Designing a minibinder against an Amborella protein

The target is a UDP-glycosyltransferases domain-containing protein from Amborella trichopoda.

Target sequence: MEEKSAAELSGYKNHQLLFPPPFQGHINSMVQLAHILHNRGFLITIVHTDYNAPHLEPRSRFIVEPICCGLSNQEAQSMDIVELIFTLNKKCERPFRALLEDLQSRKGGFPVSCLITDAVLYFTQDVAEELGIMRMVLRTSSLTSNLVFEAFPVLREKGYLGGGERSKTGT

Starting binder: MKKRIRSRVYVEDDDDDFSEDDLTPEERELFEVQHEAALELLENGGLDHVTWEFQLKSGSTLVVTYELVDD

The predicted pose of the binder on its target:
């Protein structure tokens, strides 16, 4: 289903992989961005976890790659947002790394040029660096009142997010 | 329409001024694509601002913010 012919792939400028965290606002913004980028001639893969999976249109022009993080709804319901983010990062690393390694080495495939994600999926930084893939973080204003915004200061203090200078420099 | 887009570009560490020479050709090409995509996302997405953080090969983090402002 996700396989495309070499002729079809030759029409794309490059391949960008979008990995939104499993929160409604983030998923919606990333899907909007995916449409924009696809309309501009980019091959798009959307990665999502099996937890809180997005509802994507069946006729989506995106390659969709689910990964199994092994987090049940029951487990997630017992966690606060900080615990949930930490757990997602721990459980998603191995399956995401395996997926990305496969995409980069697939014969006749189209290697990923850019990973677009959110700061709360901080595990992706080491994966991208090891594979030589440019990583970009998207942040939007619609998050001013959601749970991810409330967790951000705690994650930065604990060193799970990039930009270590900011986490240590006050004022 | 009275709203306009304001953009700001800065490097997160060491207060160094951003220079285009700090970008590889690949990074520059990607930045140009993502710049246009962010503008469209901001205008069409019902958002007040959009921010990209780029981890450059130099090790620096480039931050680009796009914001809708009243004129």
């Amino acid at each position: 289903m996700e396989e495309k012919s070499a002729a079809e792939l030759s029409g794309y400028k490059n391949h960008q992989l979008l990995f939104p965290p499993p929160f409604q606002g983030h998923i919606n913004s990333m899907v909007q961005l995916a449409h924009i980028l696809h309309n501009r001639g980019f091959l798009i893969t959307i990665v999502h976890t099996d937890y809180n999976a997005p509802h994507l249109e069946p006729r989506s022009r995106f390659i969709v790659e689910p990964i199994c993080c092994g987090l049940s709804n029951q487990e997630a319901q017992s966690m606060d947002i900080v615990e949930l983010i930490f757990t997602l990062n721990k459980k998603c690393e191995r399956p995401f790394r395996a997926l990305l390694e496969d995409l980069q080495s697939r014969k006749g495939g189209f290697p990923v040029s850019c990973l677009i994600t959110d700061a709360v999926l901080y595990f992706t930084q080491d994966v991208a660096e090891e594979l030589g893939i440019m990583r970009m973080v998207l942040r939007t204003s619609s998050l001013t009142s959601n749970l991810v915004f409330e967790a951000f200061p705690v994650l930065r203090e604990k060193g799970y997010l990039g930009g270590g200078e900011r986490s240590k420099t006050g004022t | 329409m009275k709203k306009r887009i304001r953009s700001r570009v800065y490097v997160e560490d060491d207060d160094d001024d951003f220079s285009e020479d700090d970008l590889t050709p690949e990074e520059r090409e990607l930045f140009e694509v993502q710049h246009e995509a962010a503008l469209e996302l901001l205008e069409n997405g019902g958002l007040d601002h959009v921010t990209w953080e780029f981890q450059l090969k130099s090790g620096s983090t480039l931050v680009v913010t796009y914001e809708l402002v009243d004129d």

All structures and binding outcomes here are computed, and none has been tested by experiment.

Round 1. The starting binder is the first reference. What do the binder substitutions E26W, E40L, E53D and Q55M do? Helix residue E40 and strand residue E53 form salt bridges with target R40 and R139, respectively, while E26 and Q55 hardly reach the target.

Prediction: Computed binding goes down sharply. W26 and M55 add packing and D53 keeps its bridge, but L40 cannot pair with target R40, a plausible cost.

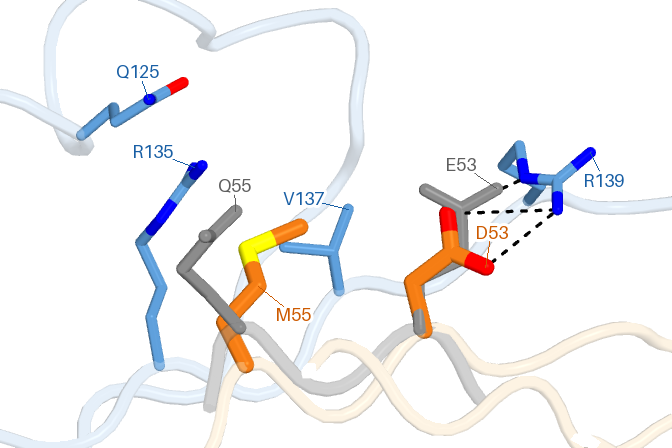
E53D and Q55M near target R135, V137 and R139, with old side chains gray, new ones orange and target residues blue. In every panel, a dashed line is a polar contact in that particular model; some don't hold up in repeat predictions, and the text doesn't count them.

Round 2. How does the binder fare with W52F, F54Q, Q55E and T65I? On its interface strand, W52 contacts target L33, I116 and M136 to L138, and F54 rests on target M136. Q55 is peripheral, and T65 has no lasting contact.

Prediction: Computed binding goes down. F52 reaches only target M136 and L138, and Q54 puts a polar group against M136. Poorer hydrophobic packing may be responsible.

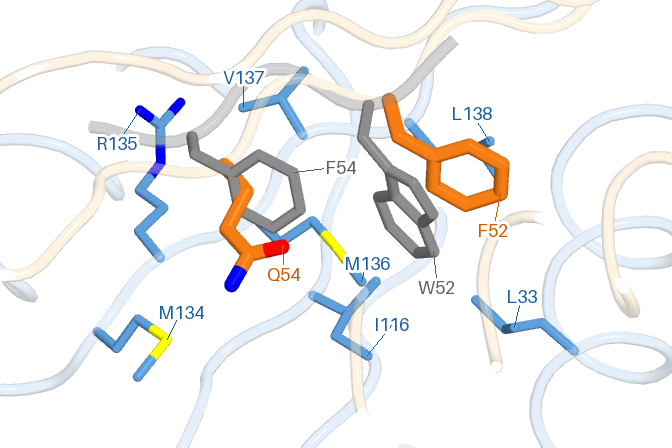
W52F and F54Q beside target L33, I116, M136 and L138.

Round 3. What follows from E36P, E40M, V50A and W52Y? Binder E36 grazes target R40, E40 pairs with it, V50 skims the target strand, and W52 packs broadly around target M136.

Prediction: Down goes computed binding. M40 loses the salt bridge, Y52 covers less of the target, and P36, though it touches target R40, may strain the helix. Any of these could contribute.

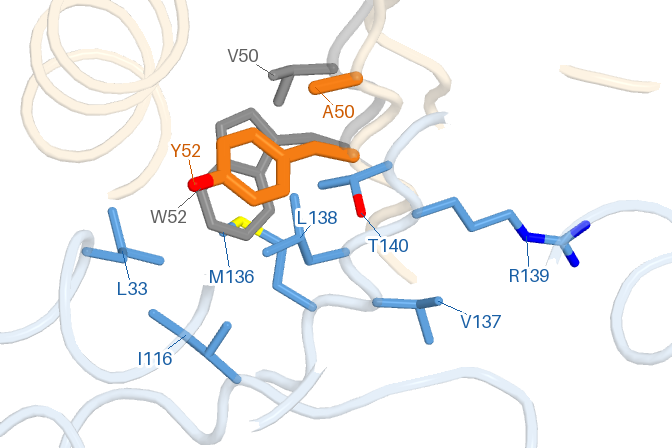
W52Y and V50A near target L33, I116 and M136 to T140.

Round 4. What about L30M with F54M? Binder L30, in the helix, lies against target C114, M134 and M136, and F54 also meets M136.

Prediction: Computed binding goes up, and this design becomes the reference. M30 contacts target Q16, C114 and M134, while M54 spans target M134 and M136. Flexible methionines may fit this largely nonpolar patch better, even though binder W52 loses some packing.

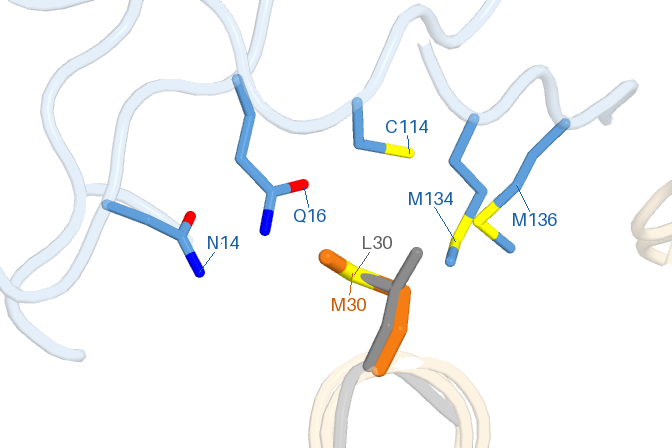
L30M among target Q16, C114, M134 and M136.

Round 5. How do E40K, V50S and M54F compare? Binder E40 bridges to target R40, V50 makes only glancing contact, and M54 lies on target M134 and M136.

Prediction: There is a steep fall in computed binding. The binder shifts, and its H49 loses a backbone hydrogen bond to target S141. F54 keeps both methionine contacts, so the likelier culprit is K40, which puts a positive charge where an acid paired with arginine.

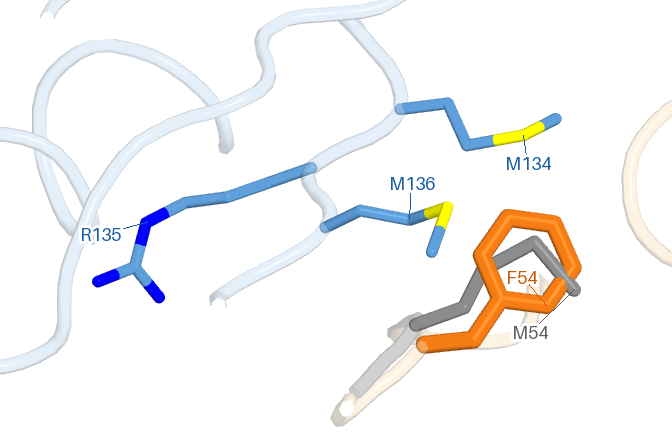
M54F by target M134, R135 and M136, with the old binder overlaid on the new pose.

Round 6. Where do E26S, A37N and V50T lead? In the binder helix, E26 touches target M134 and A37 touches target L37. V50 remains at the margin.

Prediction: Computed binding goes far down. S26 all but leaves target M134, and N37 presses a polar amide against target L33 and I36, probably a poor match. Binder Q34 also loses its hydrogen bond to target Q16.

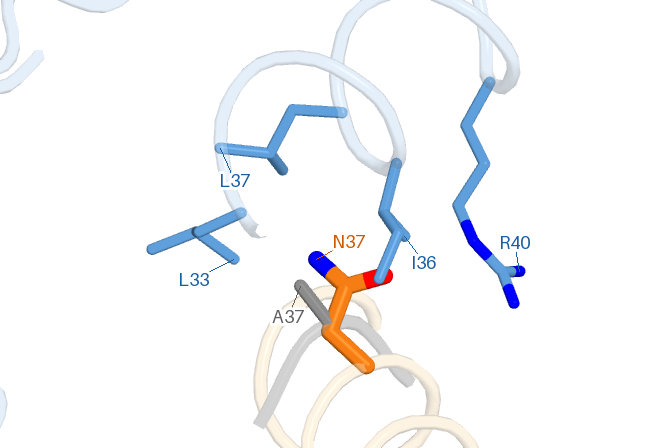
A37N facing target L33, I36, L37 and R40.

Round 7. What happens with L41E, L47M, D48G and E53K? Binder L41 contacts target Q32 and I36, loop residue L47 touches target T140, D48 hydrogen bonds to target S141, and E53 pairs with target R139.

Prediction: Computed binding drops heavily. M47 keeps its contact, but E41 trades packing for a hydrogen bond to target S29, G48 loses its bonds, and K53 sits near the like charge of target R139. Repulsion and lost contacts probably add up.

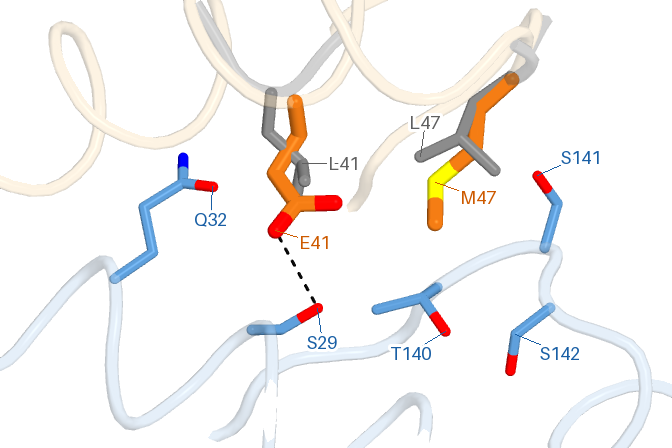
L41E and L47M near target S29, Q32 and T140, with the old binder overlaid on the new pose.

Round 8. What is the effect of E29F, Q55D and S60L? Binder E29 and S60 have no stable target contact, while Q55 makes a backbone hydrogen bond with target R135.

Prediction: Computed binding rises, and all three substitutions enter the reference. F29 packs against target F42, and D55 adds a salt bridge to target R135 while keeping the backbone bond. These two are the likely contributors, since L60 stays clear of the target.

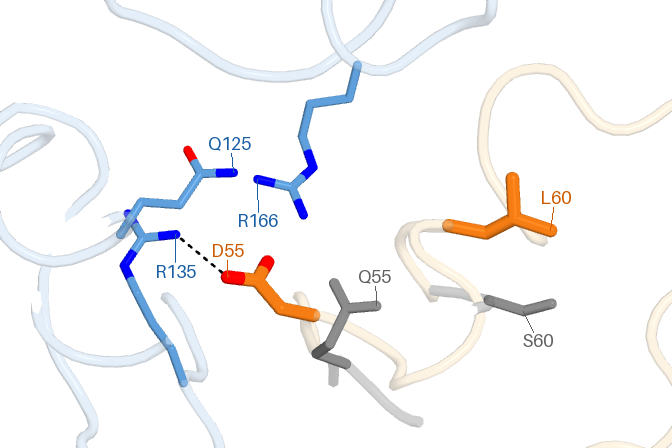
Q55D and S60L, shown with target Q125, R135 and R166.

Round 9. How does the pair E40L and L41V perform? These binder neighbors both lean on target I36, with E40 also bridging to target R40 and L41 touching target Q32.

Prediction: Computed binding goes down a long way. L40 gives up the bridge, and the shorter V41 touches target L33 instead of Q32 and I36. Every replacement of E40 so far has accompanied a decline, suggesting that its charge matters.

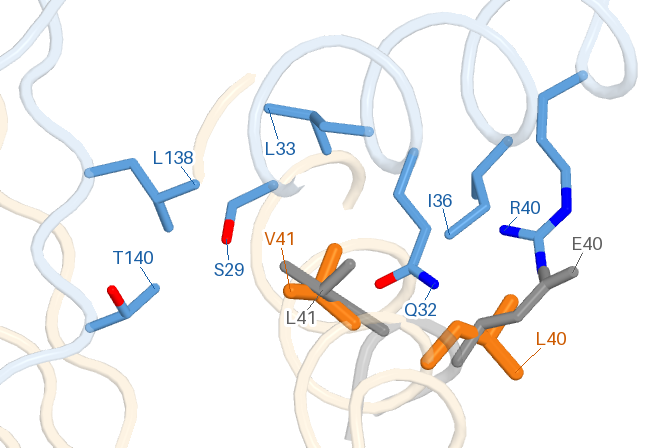
L41V and E40L opposite target Q32, L33, I36 and R40.

Round 10. What comes of Q34M, L47Y, W52F and E53D? Binder Q34 hydrogen bonds to target Q16 and, like W52, packs against target M136. L47 touches target T140, and E53 bridges to target R139.

Prediction: Computed binding holds about level, and the reference stays. In a shifted pose, Y47 reaches target S29 and hydrogen bonds to target Q32, M34 swaps its hydrogen bond for more packing, F52 still meets target M136, and D53 keeps the bridge. Gains and losses may cancel.

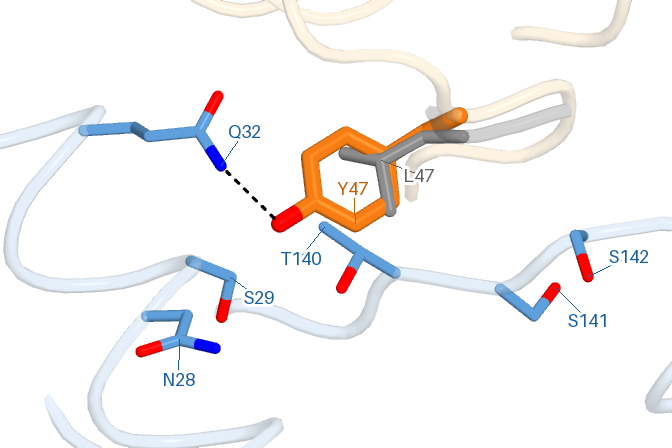
L47Y near target S29, Q32 and T140.

Round 11. What do V33M, D48L, H49L and T51Q bring? Binder V33 touches target F42. Along the binder strand, D48 and H49 hydrogen bond to target S141, and T51 to target R139.

Prediction: The result is lower computed binding. M33 and Q51 preserve the old contacts, and L48 gains packing on target S142 and L143. L49 keeps its backbone bond but stops packing on target S141. The contacts offer no clear explanation.

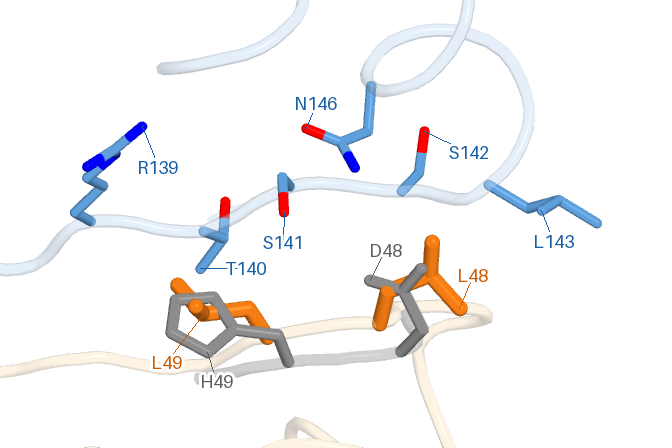
H49L and D48L along target R139 to L143.

Round 12. How does the binder respond to A37P and E53Q? A37 lightly brushes target L33, I36 and L37, and E53 has its salt bridge to target R139.

Prediction: Computed binding is essentially unchanged, so neither substitution is kept. P37 packs against target I36, L37 and R40, and Q53 hydrogen bonds to target R139. A neutral polar partner may be enough for this arginine, unless the added packing masks a loss.

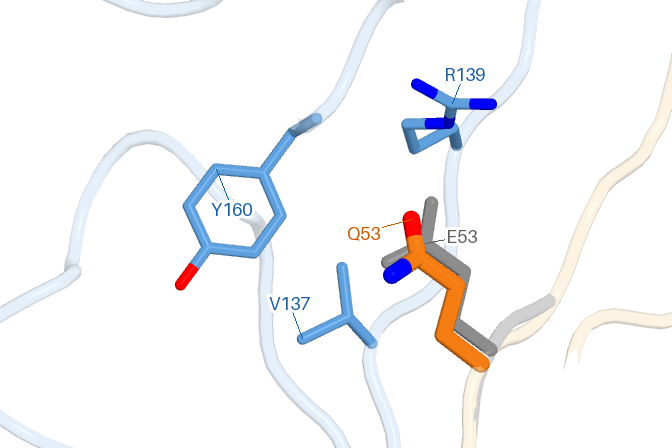
E53Q with target V137, R139 and Y160.

Round 13. What about W52F together with D55Q? Binder W52 rests on target M136, and D55 forms a salt bridge with target R135.

Prediction: Computed binding declines. F52 broadens its contact to target L33 and L138, whereas Q55 retains only the backbone bond to target R135. The missing bridge is the more likely cause.

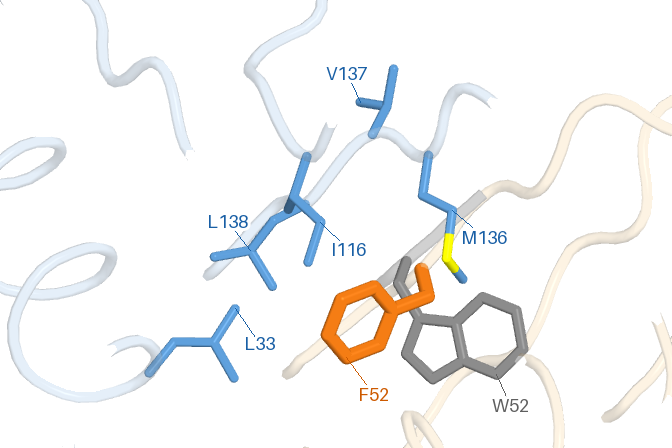
W52F among target L33, I116, M136 and L138.

Round 14. How do E26L and A37L fare? Binder E26 lies against target M134, and A37 sits just off target L33, I36 and L37.

Prediction: They take computed binding down. L26 keeps its contact and the new leucine at 37 packs on all three target residues, but binder E40 loses its bridge and binder V33 and L41 lose contacts. The extra bulk may push the helix out of place.

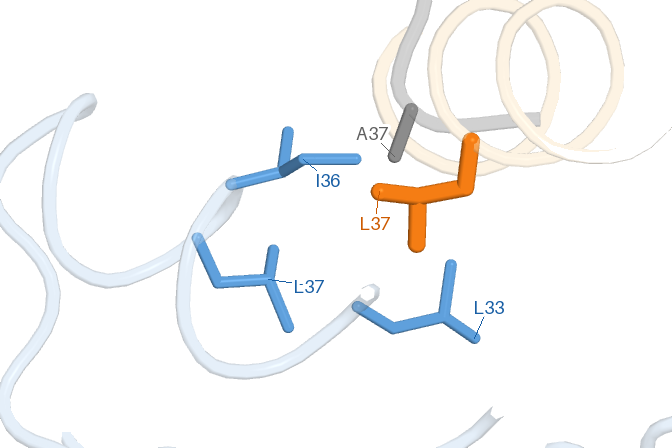
A37L against target L33, I36 and L37.

Round 15. What results from E12R, L47Y, H49E and W52F? Binder loop residue E12 grazes target G163, L47 touches target T140, H49 packs and bonds with target S141, and W52 meets target M136.

Prediction: Computed binding goes up, giving a new reference. Y47 contacts target S29, Q32, T140 and S141 and hydrogen bonds to Q32. F52 reaches target L33, M136 and L138, and E49 keeps the backbone bond. This wider contact may outweigh placing R12 near positively charged target R139, though Y47 and F52 also appeared in round 10 without a net gain.

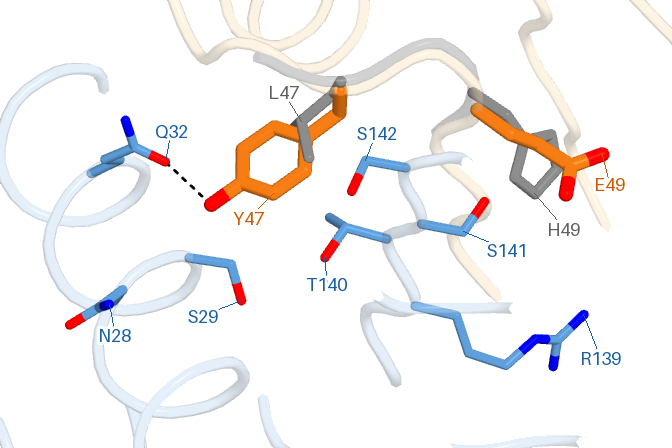
L47Y and H49E near target S29, Q32, T140 and S141.

The round 15 design is the best overall, with computed binding far above the start. It carries the substitutions from rounds 4, 8 and 15.

Final binder: MKKRIRSRVYVRDDDDDFSEDDLTPEERFMFEVQHEAALELLENGGYDEVTFEMDLKSGLTLVVTYELVDD

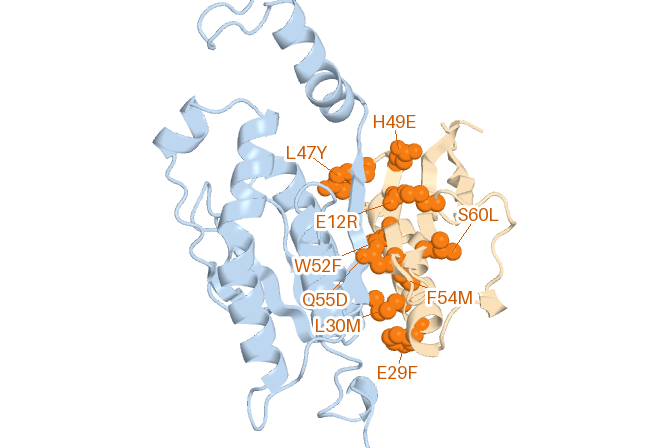
The final complex, with the target pale blue, the binder pale orange and side chains that differ from the start as orange spheres.

The predictions favor a binder strand, residues 48 to 55, that pairs through its backbone with target R135, V137, R139 and S141, alongside a helix covering nonpolar surface. Favored side chains are methionines at binder 30 and 54 near target M134, phenylalanine at 29 against target F42, and leucine at 41 against target I36. Position 52 takes tryptophan or phenylalanine over target M136, depending on context, and tyrosine at 47 can reach target Q32.

The models also favor acids at binder 40 and 55, facing target R40 and R135, and an acid or glutamine at 53, facing target R139. They argue against removing the acid at 40, placing lysine at 40 or 53, shortening or charging 41, and putting leucine or asparagine at 37. Because substitutions always came in groups, each preference is an inference.